Target, a DUF669 domain-containing protein from Bacillota: MAIDFDKIDRSVDLKGLQADVEDAKKNGGGDFPTIPAGKYEVKLESMEIKGTKADPNRPMLAVSFKILSGEFKNQRLFMNRVLYGTKNDKNMIASAMGFLEKLDSGVPVSFTSYKQFSQLVLDVAEAIDGNLEYAVDYDDSRFNSITVEEIFEVEN

Starting design, an 82-residue minibinder: QFYLYTGYPYGTLEYLEALLERFQRALRRGQRQLAELEAAAGGSDSAEVRKERAKLLQRIERSENNIVDARRRIREYLAAAA

Backbone model:
């Protein structure tokens, strides 16, 4: 039985699929290498407070950085931190505040409620607005898996 | 360790000197942009001018702090190498 390629092509967003295929090819065809511990140049990709997979009512700081150069260029580093329902929520929040301060966004960092802090996290990301790049020390075996070491203003 | 944005291995003297140079360029760019803002404003102090001045002053302060830190790190590197 012959495949009707014309019918298949009409039913698919070919531009979208082509872009997805190029992304998959660039990233090793769907198998991603483990990002080794080390130092990376990155930009902030996303940062928000959202629910955990297991409990959407448990606030978690979710941070993604994109690697800008080297062998792992365009791959992402993640740091997720639950802020509620832990053995020591105050230390989790204090650690998240220290991380936000090191991003040097110019937004004053404070905690008065989870709702306020959720908006603050978005305000920090918006204030950065892709104008800062970072050198980070990464080690996924650590609690603080991403540590900011250098802050660069984007040139151009 | 990886080569960083500077093109030199992290923590070498060349790396630190490249950082310092980049921060000095950022300082000079910020100072030039502030002078241009003040010249273009012509003594005006609108809300828009005040907001832009605050941004430029923040960028200048960051660059100044980074320069101080980079110079300290260079001094420490040279002292450890002696």
């Amino acid at each position: 039985m012959a495949i009707d390629f014309d019918k298949i092509d009409r039913s698919v967003d070919l531009k979208g699929l082509q872009a997805d295929v190029e992304d998959a090819k660039k990233n090793g065809g769907g198998d991603f290498p483990t990002i080794p511990a080390g130092k990376y140049e990155v930009k902030l990709e996303s940062m928000e407070i959202k629910g955990t997979k297991a409990d959407p009512n448990r606030p978690m700081l979710a941070v993604s950085f994109k690697i800008l150069s080297g062998e792992f260029k365009n791959q992402r580093l993640f740091m997720n931190r639950v802020l509620y329902g832990t053995k020591n929520d105050k230390n989790m929040i204090a650690s998240a505040m220290g991380f936000l301060e090191k991003l040097d966004s110019g937004v004053p960092v404070s905690f008065t409620s989870y709702k306020q802090f959720s908006q603050l996290v978005l305000d920090v990301a918006e204030a950065i607005d892709g104008n800062l790049e970072y050198a980070v020390d990464y080690d996924d075996s650590r609690f603080n898996s991403i540590t900011v070491e250098e802050i660069f203003e984007v040139e151009n | 360790q990886f080569y960083l944005y500077t093109g030199y291995p992290y923590g070498t003297l060349e790396y630190l000197e490249a950082l310092l140079e980049r921060f000095q360029r950022a300082l000079r760019r910020g100072q030039r942009q502030l002078a241009e803002l003040e010249a273009a404003a012509g003594g005006s102090d609108s809300a828009e001018v005040r907001k832009e001045r605050a941004k430029l002053l923040q960028r200048i302060e960051r660059s100044e702090n980074n320069i101080v830190d980079a110079r300290r790190r260079i001094r420490e590197y040279l002292a450890a190498a002696a």

The site was largely acidic. It centred on the target stretch from E149 to E155, where the ring of F152 lay among glutamates, and extended to K39 and E41 on another strand and to the loop from D104 to G106. The binder met it with an N-terminal loop and two helices. All structures were computed, so every effect on binding is a prediction rather than a measurement. Each mutant was made from, and compared with, the best design so far, called the reference.

## Mutant 1: F2N+R73Q

In the binder's loop, F2 rested against target G38, K39 and Y40, while R73 in helix 2 formed a salt bridge with target E150. The mutant came out behind the starting design in the prediction and was dropped. It could not be placed reliably on the target. Loss of the ring, the charge or both may have been responsible.

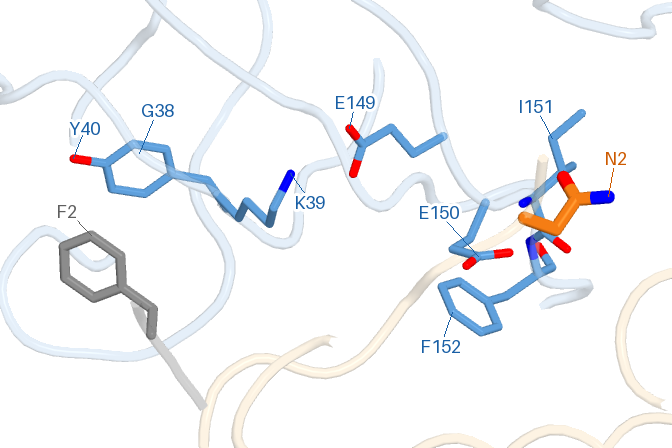
F2N overlaid on the reference pose near target G38, K39 and Y40, with the old side chain gray, the new one orange and target residues blue. The close-ups each come from a single predicted structure, whose polar contacts are dashed; some don't hold up in repeat predictions, and the text doesn't count them.

## Mutant 2: Y10P

The binder's loop residue Y10 lay against target K39 and hydrogen-bonded to E149. With proline there, the design outperformed the reference in silico, and Y10P was carried forward.

P10 kept only the K39 contact. Nearby, binder L4 gained a backbone hydrogen bond to target E41, and binder Y5 gained packing and a hydrogen bond with target E133, while F2 and L4 lost touch with target G38 and Y40, respectively. Proline restricts the backbone and may have favored a loop shape that fitted the target's strands better.

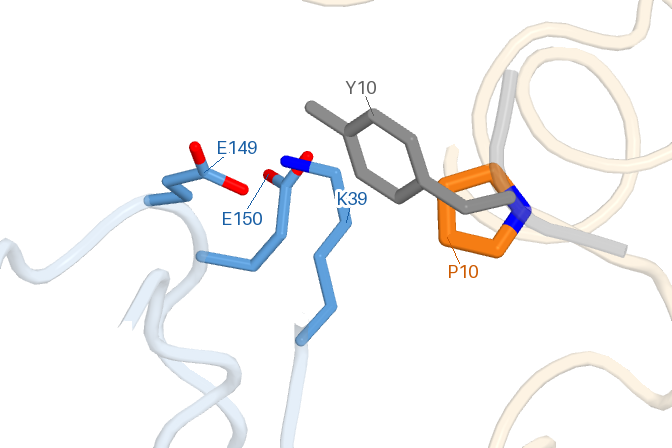
Y10P with target K39, E149 and E150.

## Mutant 3: L19K

L19, in binder helix 1, made a hydrophobic contact with target F152. Its replacement by lysine underperformed in silico and was not kept.

K19 still touched F152 and added a salt bridge to target E150, but the binder shifted. Its A26 and R29 reached target E153 and V154, while P10 left target K39 and Y15 lost its hydrogen bond to target E150. The new charge pair apparently did not make up for the contacts it disturbed.

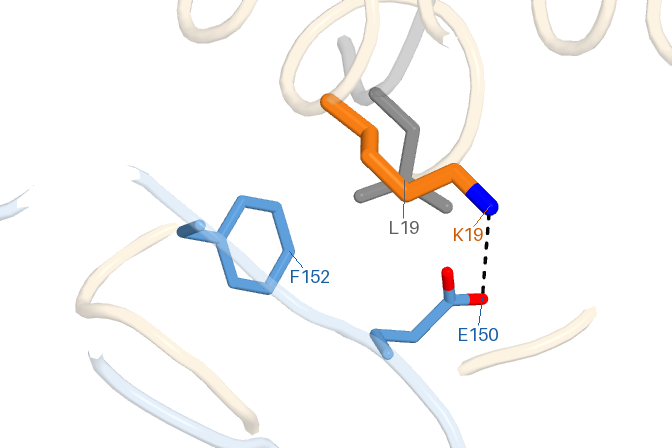
L19K beside target E150 and F152.

## Mutant 4: R62I

From binder helix 2, R62 formed salt bridges with target D104 and E153, hydrogen-bonded to the D104 backbone, and lay against D104 and L132. Isoleucine came out far behind in the prediction, so R62 stayed. No dependable binding arrangement emerged. A short hydrocarbon side chain cannot link two acidic parts of the site, which probably explains the loss.

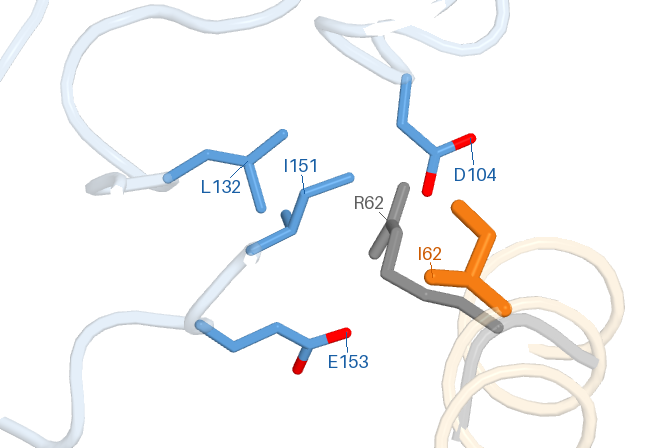
R62I superimposed on the reference pose, with target D104, L132, I151 and E153.

## Mutant 5: L4I

The backbone of L4, in the binder's loop, hydrogen-bonded to target E41. The isoleucine mutant underperformed by a wide margin in silico and was discarded, its position on the target uncertain. Isoleucine matches leucine in size but branches right beside the backbone, so it may have disfavored the conformation that this hydrogen bond required.

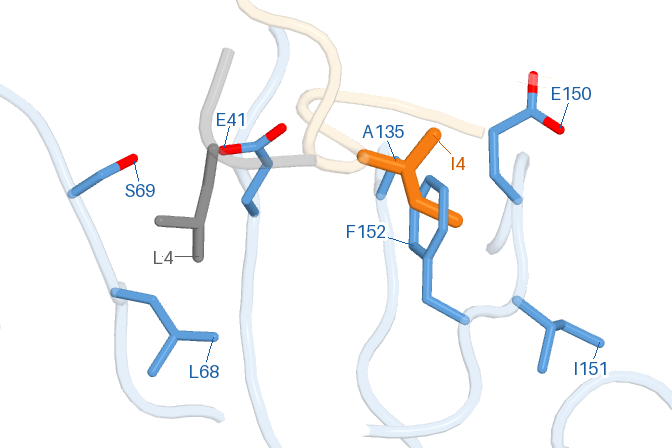
L4I laid over the reference pose, with target residues including E41, L68, S69 and A135.

## Mutant 6: R29M+R59N

Binder R29 in helix 1 and R59 in helix 2 both formed salt bridges with target E153, and R59 also leaned against it. Together, the replacements left the design far behind in the prediction, and neither was kept. The complex was too uncertain to assign contacts. Removing two positive charges beside a glutamate may have been costly, but the effect could not be pinned on either replacement.

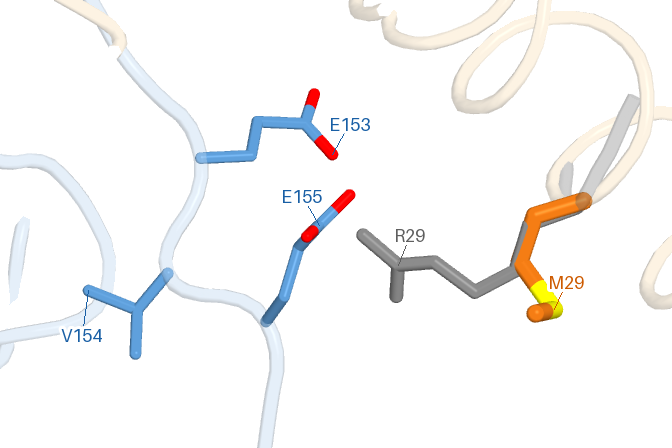
R29M on the reference pose, near target E153, V154 and E155.

## Mutant 7: Y15A

Y15 in binder helix 1 made a hydrogen bond to target E150. In silico, alanine underperformed badly, and the tyrosine was retained. The mutant had no well-defined placement. A methyl group offers neither the hydroxyl nor the bulk of tyrosine, and either loss could have mattered.

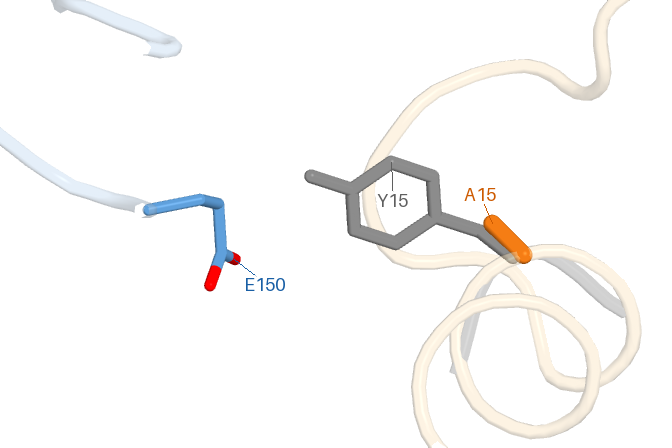
Y15A overlaid on the reference pose beside target E150.

## Mutant 8: R59V

This replacement changed only binder R59, the helix 2 arginine that both touched target E153 and paired with its charge. Valine came out ahead in the prediction, and the mutant became the reference.

V59 still lay against E153, and binder A26 now did too, although the salt bridges to it from binder positions 59 and 29 were gone. This suggests that E153 did not need so many charged partners, and that compact side chains fitted well around it.

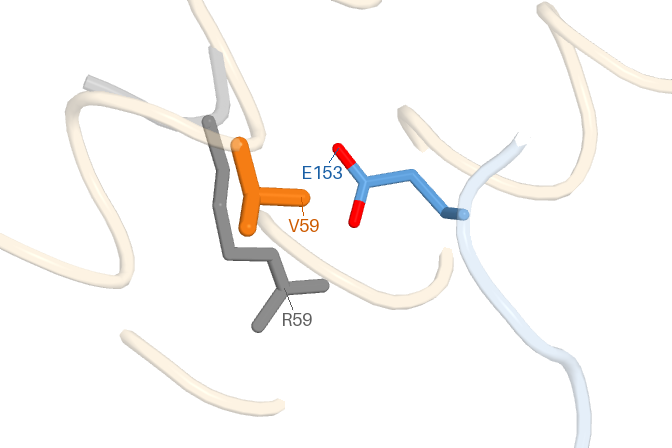
R59V next to target E153.

## Mutant 9: F2P

By this stage, F2 in the binder's loop only grazed target E41 and S69. Proline fell far behind in the prediction and was rejected. No trustworthy model of the complex resulted, and the faint original contacts did not explain so large an effect. Proline may have imposed an unsuitable backbone shape at this point in the loop.

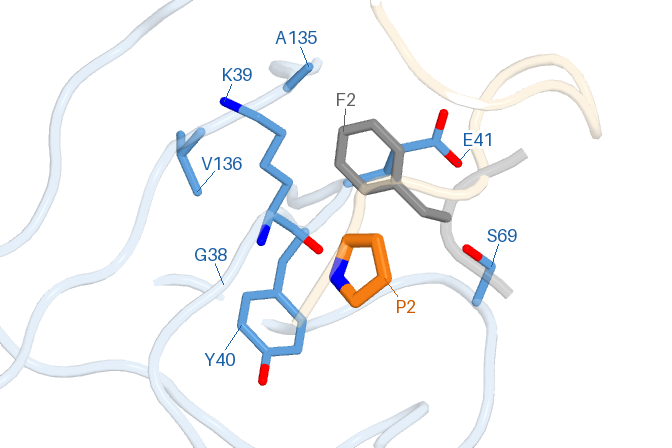
F2P superimposed on the reference pose, with target residues including K39, Y40, E41 and S69.

## Mutant 10: Q1M

Q1, at the binder's N terminus, had no consistent contact with the target. The methionine mutant heavily underperformed the reference in silico and was set aside. Its binding position was unresolved, and the contacts offered no explanation.

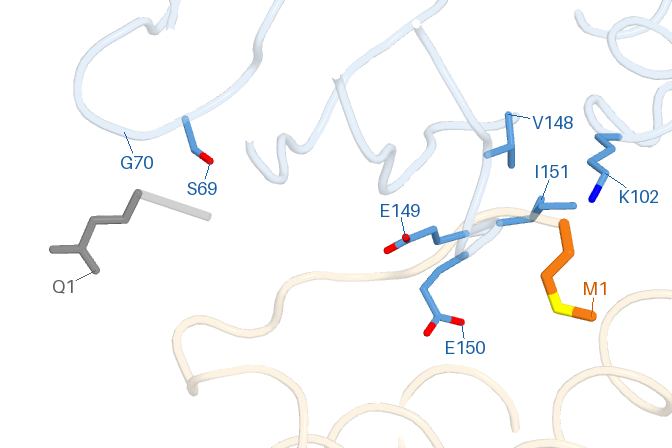
Q1M on the reference pose, with target residues including S69, G70, E149 and E150.

## Mutant 11: S63Y

S63 in binder helix 2 made only slight contact with target E153. Tyrosine put the design far behind in the prediction, so serine remained. The mutant could not be positioned with any certainty. A large ring next to binder R62 may have crowded the area around target E153.

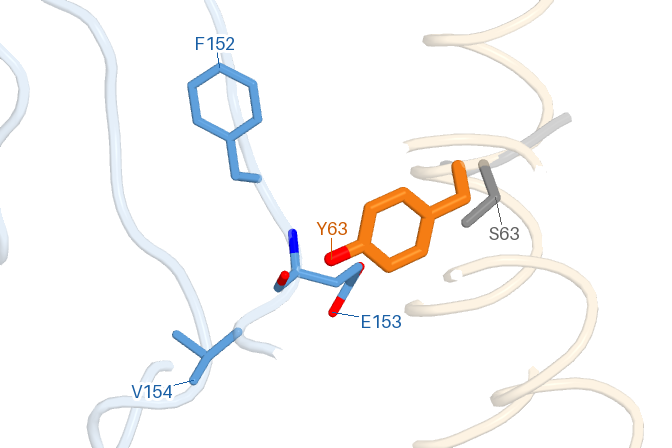
S63Y laid over the reference pose near target F152, E153 and V154.

## Mutant 12: Q58R

Binder Q58, in helix 2, hydrogen-bonded to the backbone of target S105. Arginine came out about level in the prediction, leaving the reference unchanged.

R58 exchanged that bond for a salt bridge with target D104 and contact with G106, while binder Y5 lost a backbone hydrogen bond to target E41. The gains and losses appeared to cancel.

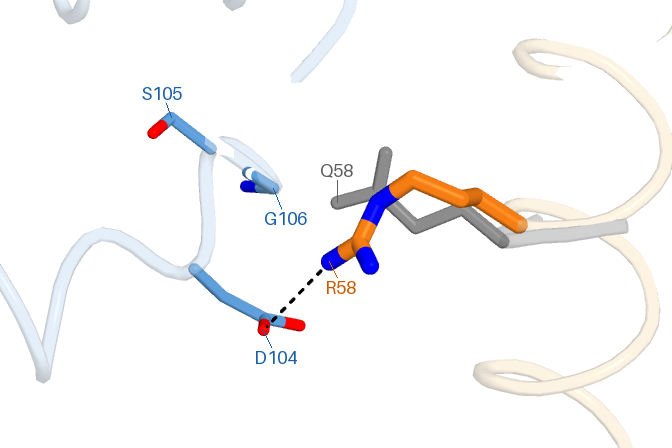
Q58R with target D104, S105 and G106.

## Mutant 13: N65R+N66Q

Of these neighbors in binder helix 2, N65 had no lasting target contact and N66 just brushed target I151. The double mutant outperformed the reference in silico, and both replacements were carried forward.

R65 formed a salt bridge with target D104, and Q66 hydrogen-bonded to the backbone of I151. Elsewhere, binder F2 settled against target S69, binder Y5 lost its backbone bond to target E41, and binder R29 lost its packing against target E155. The longer side chains plausibly reached partners that asparagine could not, though neither was tested alone.

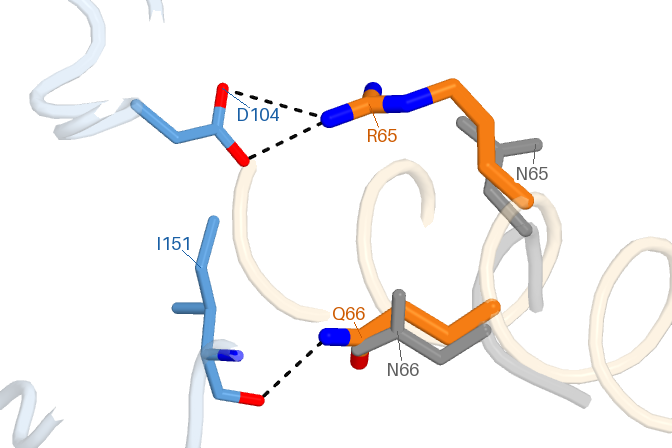
N65R+N66Q with target D104 and I151.

## Mutant 14: R29I

In the new reference, R29 of binder helix 1 formed a salt bridge with target E155. Isoleucine performed about equally in silico and was not adopted.

I29 hardly reached E155. Binder A26 lost contact with target E153, and binder Y5 regained its backbone bond to target E41. The salt bridge may have been dispensable because binder R22 and R25 also paired with E155.

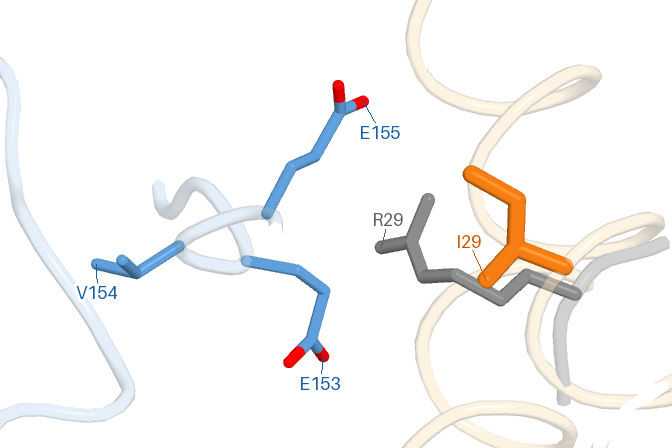
R29I near target E153, V154 and E155.

## Mutant 15: A26V

The methyl group of A26, in binder helix 1, sat against target E153. The prediction put valine roughly on a par with alanine, which stayed.

V26 kept that contact, and binder Y5 recovered its backbone bond to target E41, but binder F2 and F23 parted from target S69 and F152, respectively. There seemed to be room for a slightly larger side chain, with no net benefit.

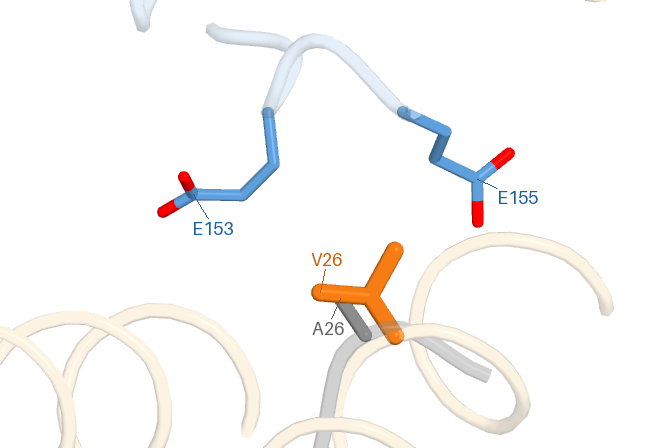
A26V beside target E153 and E155.

## Mutant 16: R29A

This replacement cut binder R29, a salt-bridge partner of target E155, back to a methyl group. The mutant roughly matched the reference in silico and was not taken further. A29 made no persistent contact with the target, suggesting that this position contributed little in this design.

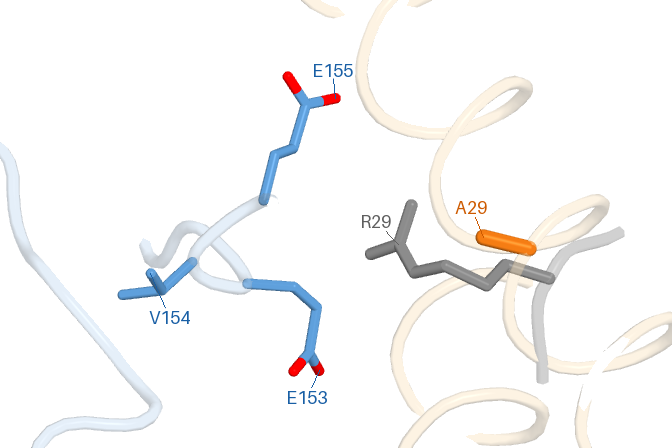
R29A with target E153, V154 and E155.

## Mutant 17: F2V

F2 in the binder's loop now rested on target S69 and G70. Valine finished about even in the prediction, and the reference stood. V2 made only glancing contact with target E41 and S69. The ring therefore seemed unnecessary here, which fitted a backbone explanation for the earlier proline result.

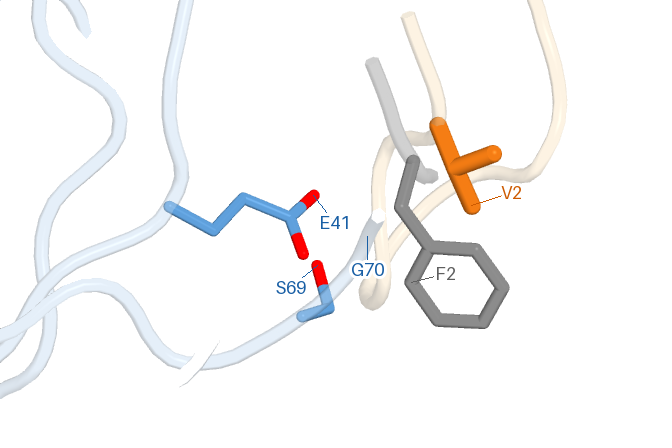
F2V near target E41, S69 and G70.

## Mutant 18: L4H

Binder L4 touched target L68 in addition to making its backbone hydrogen bond to E41. Histidine made little difference in silico, so leucine was kept.

H4 preserved the backbone bond and traded L68 for packing and a hydrogen bond with target S69. Binder Y5 also regained its backbone bond to E41. Like leucine, histidine is unbranched at the beta carbon, so backbone geometry probably mattered more here than hydrophobicity.

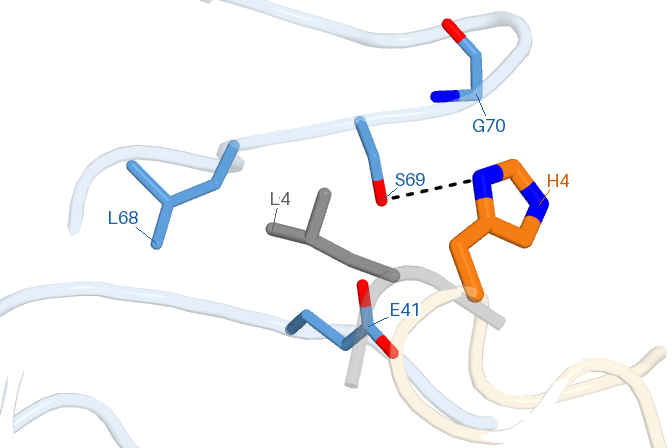
L4H with target E41, L68, S69 and G70.

## The best design and what the target favors

The best design carried Y10P+R59V+N65R+N66Q. It came out far ahead of the start in the prediction, and its interface was modelled with confidence.

Its sequence: QFYLYTGYPPGTLEYLEALLERFQRALRRGQRQLAELEAAAGGSDSAEVRKERAKLLQVIERSERQIVDARRRIREYLAAAA

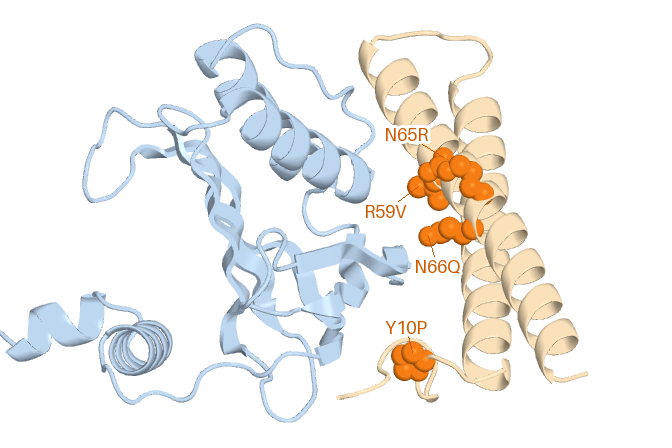
The whole final complex, with the target pale blue, the binder pale orange and the side chains that differ from the start as orange spheres.

The predictions favor a binder that covers target F152 with hydrophobic side chains, here Y5, L19 and F23, and meets the surrounding acids with arginines and hydrogen-bond donors. Single replacements most clearly supported binder R62, spanning target D104 and E153, and binder Y15, bonded to target E150. Binder R22 and R25 paired with target E155, and R73 with target E150, though none was tested alone. Binder R65 and Q66 were favored as a pair, reaching target D104 and the I151 backbone.

The predictions also favor proline at binder position 10, a compact valine at 59, and a residue at 4 that preserves the backbone bond to target E41. Binder positions 26, 29 and 58 allowed some variety. The changes to avoid in the binder are lysine at 19, beta branching at 4, proline at 2, a bulky ring at 63, removal of Y15 or R62 and, for reasons the contacts did not show, methionine at 1.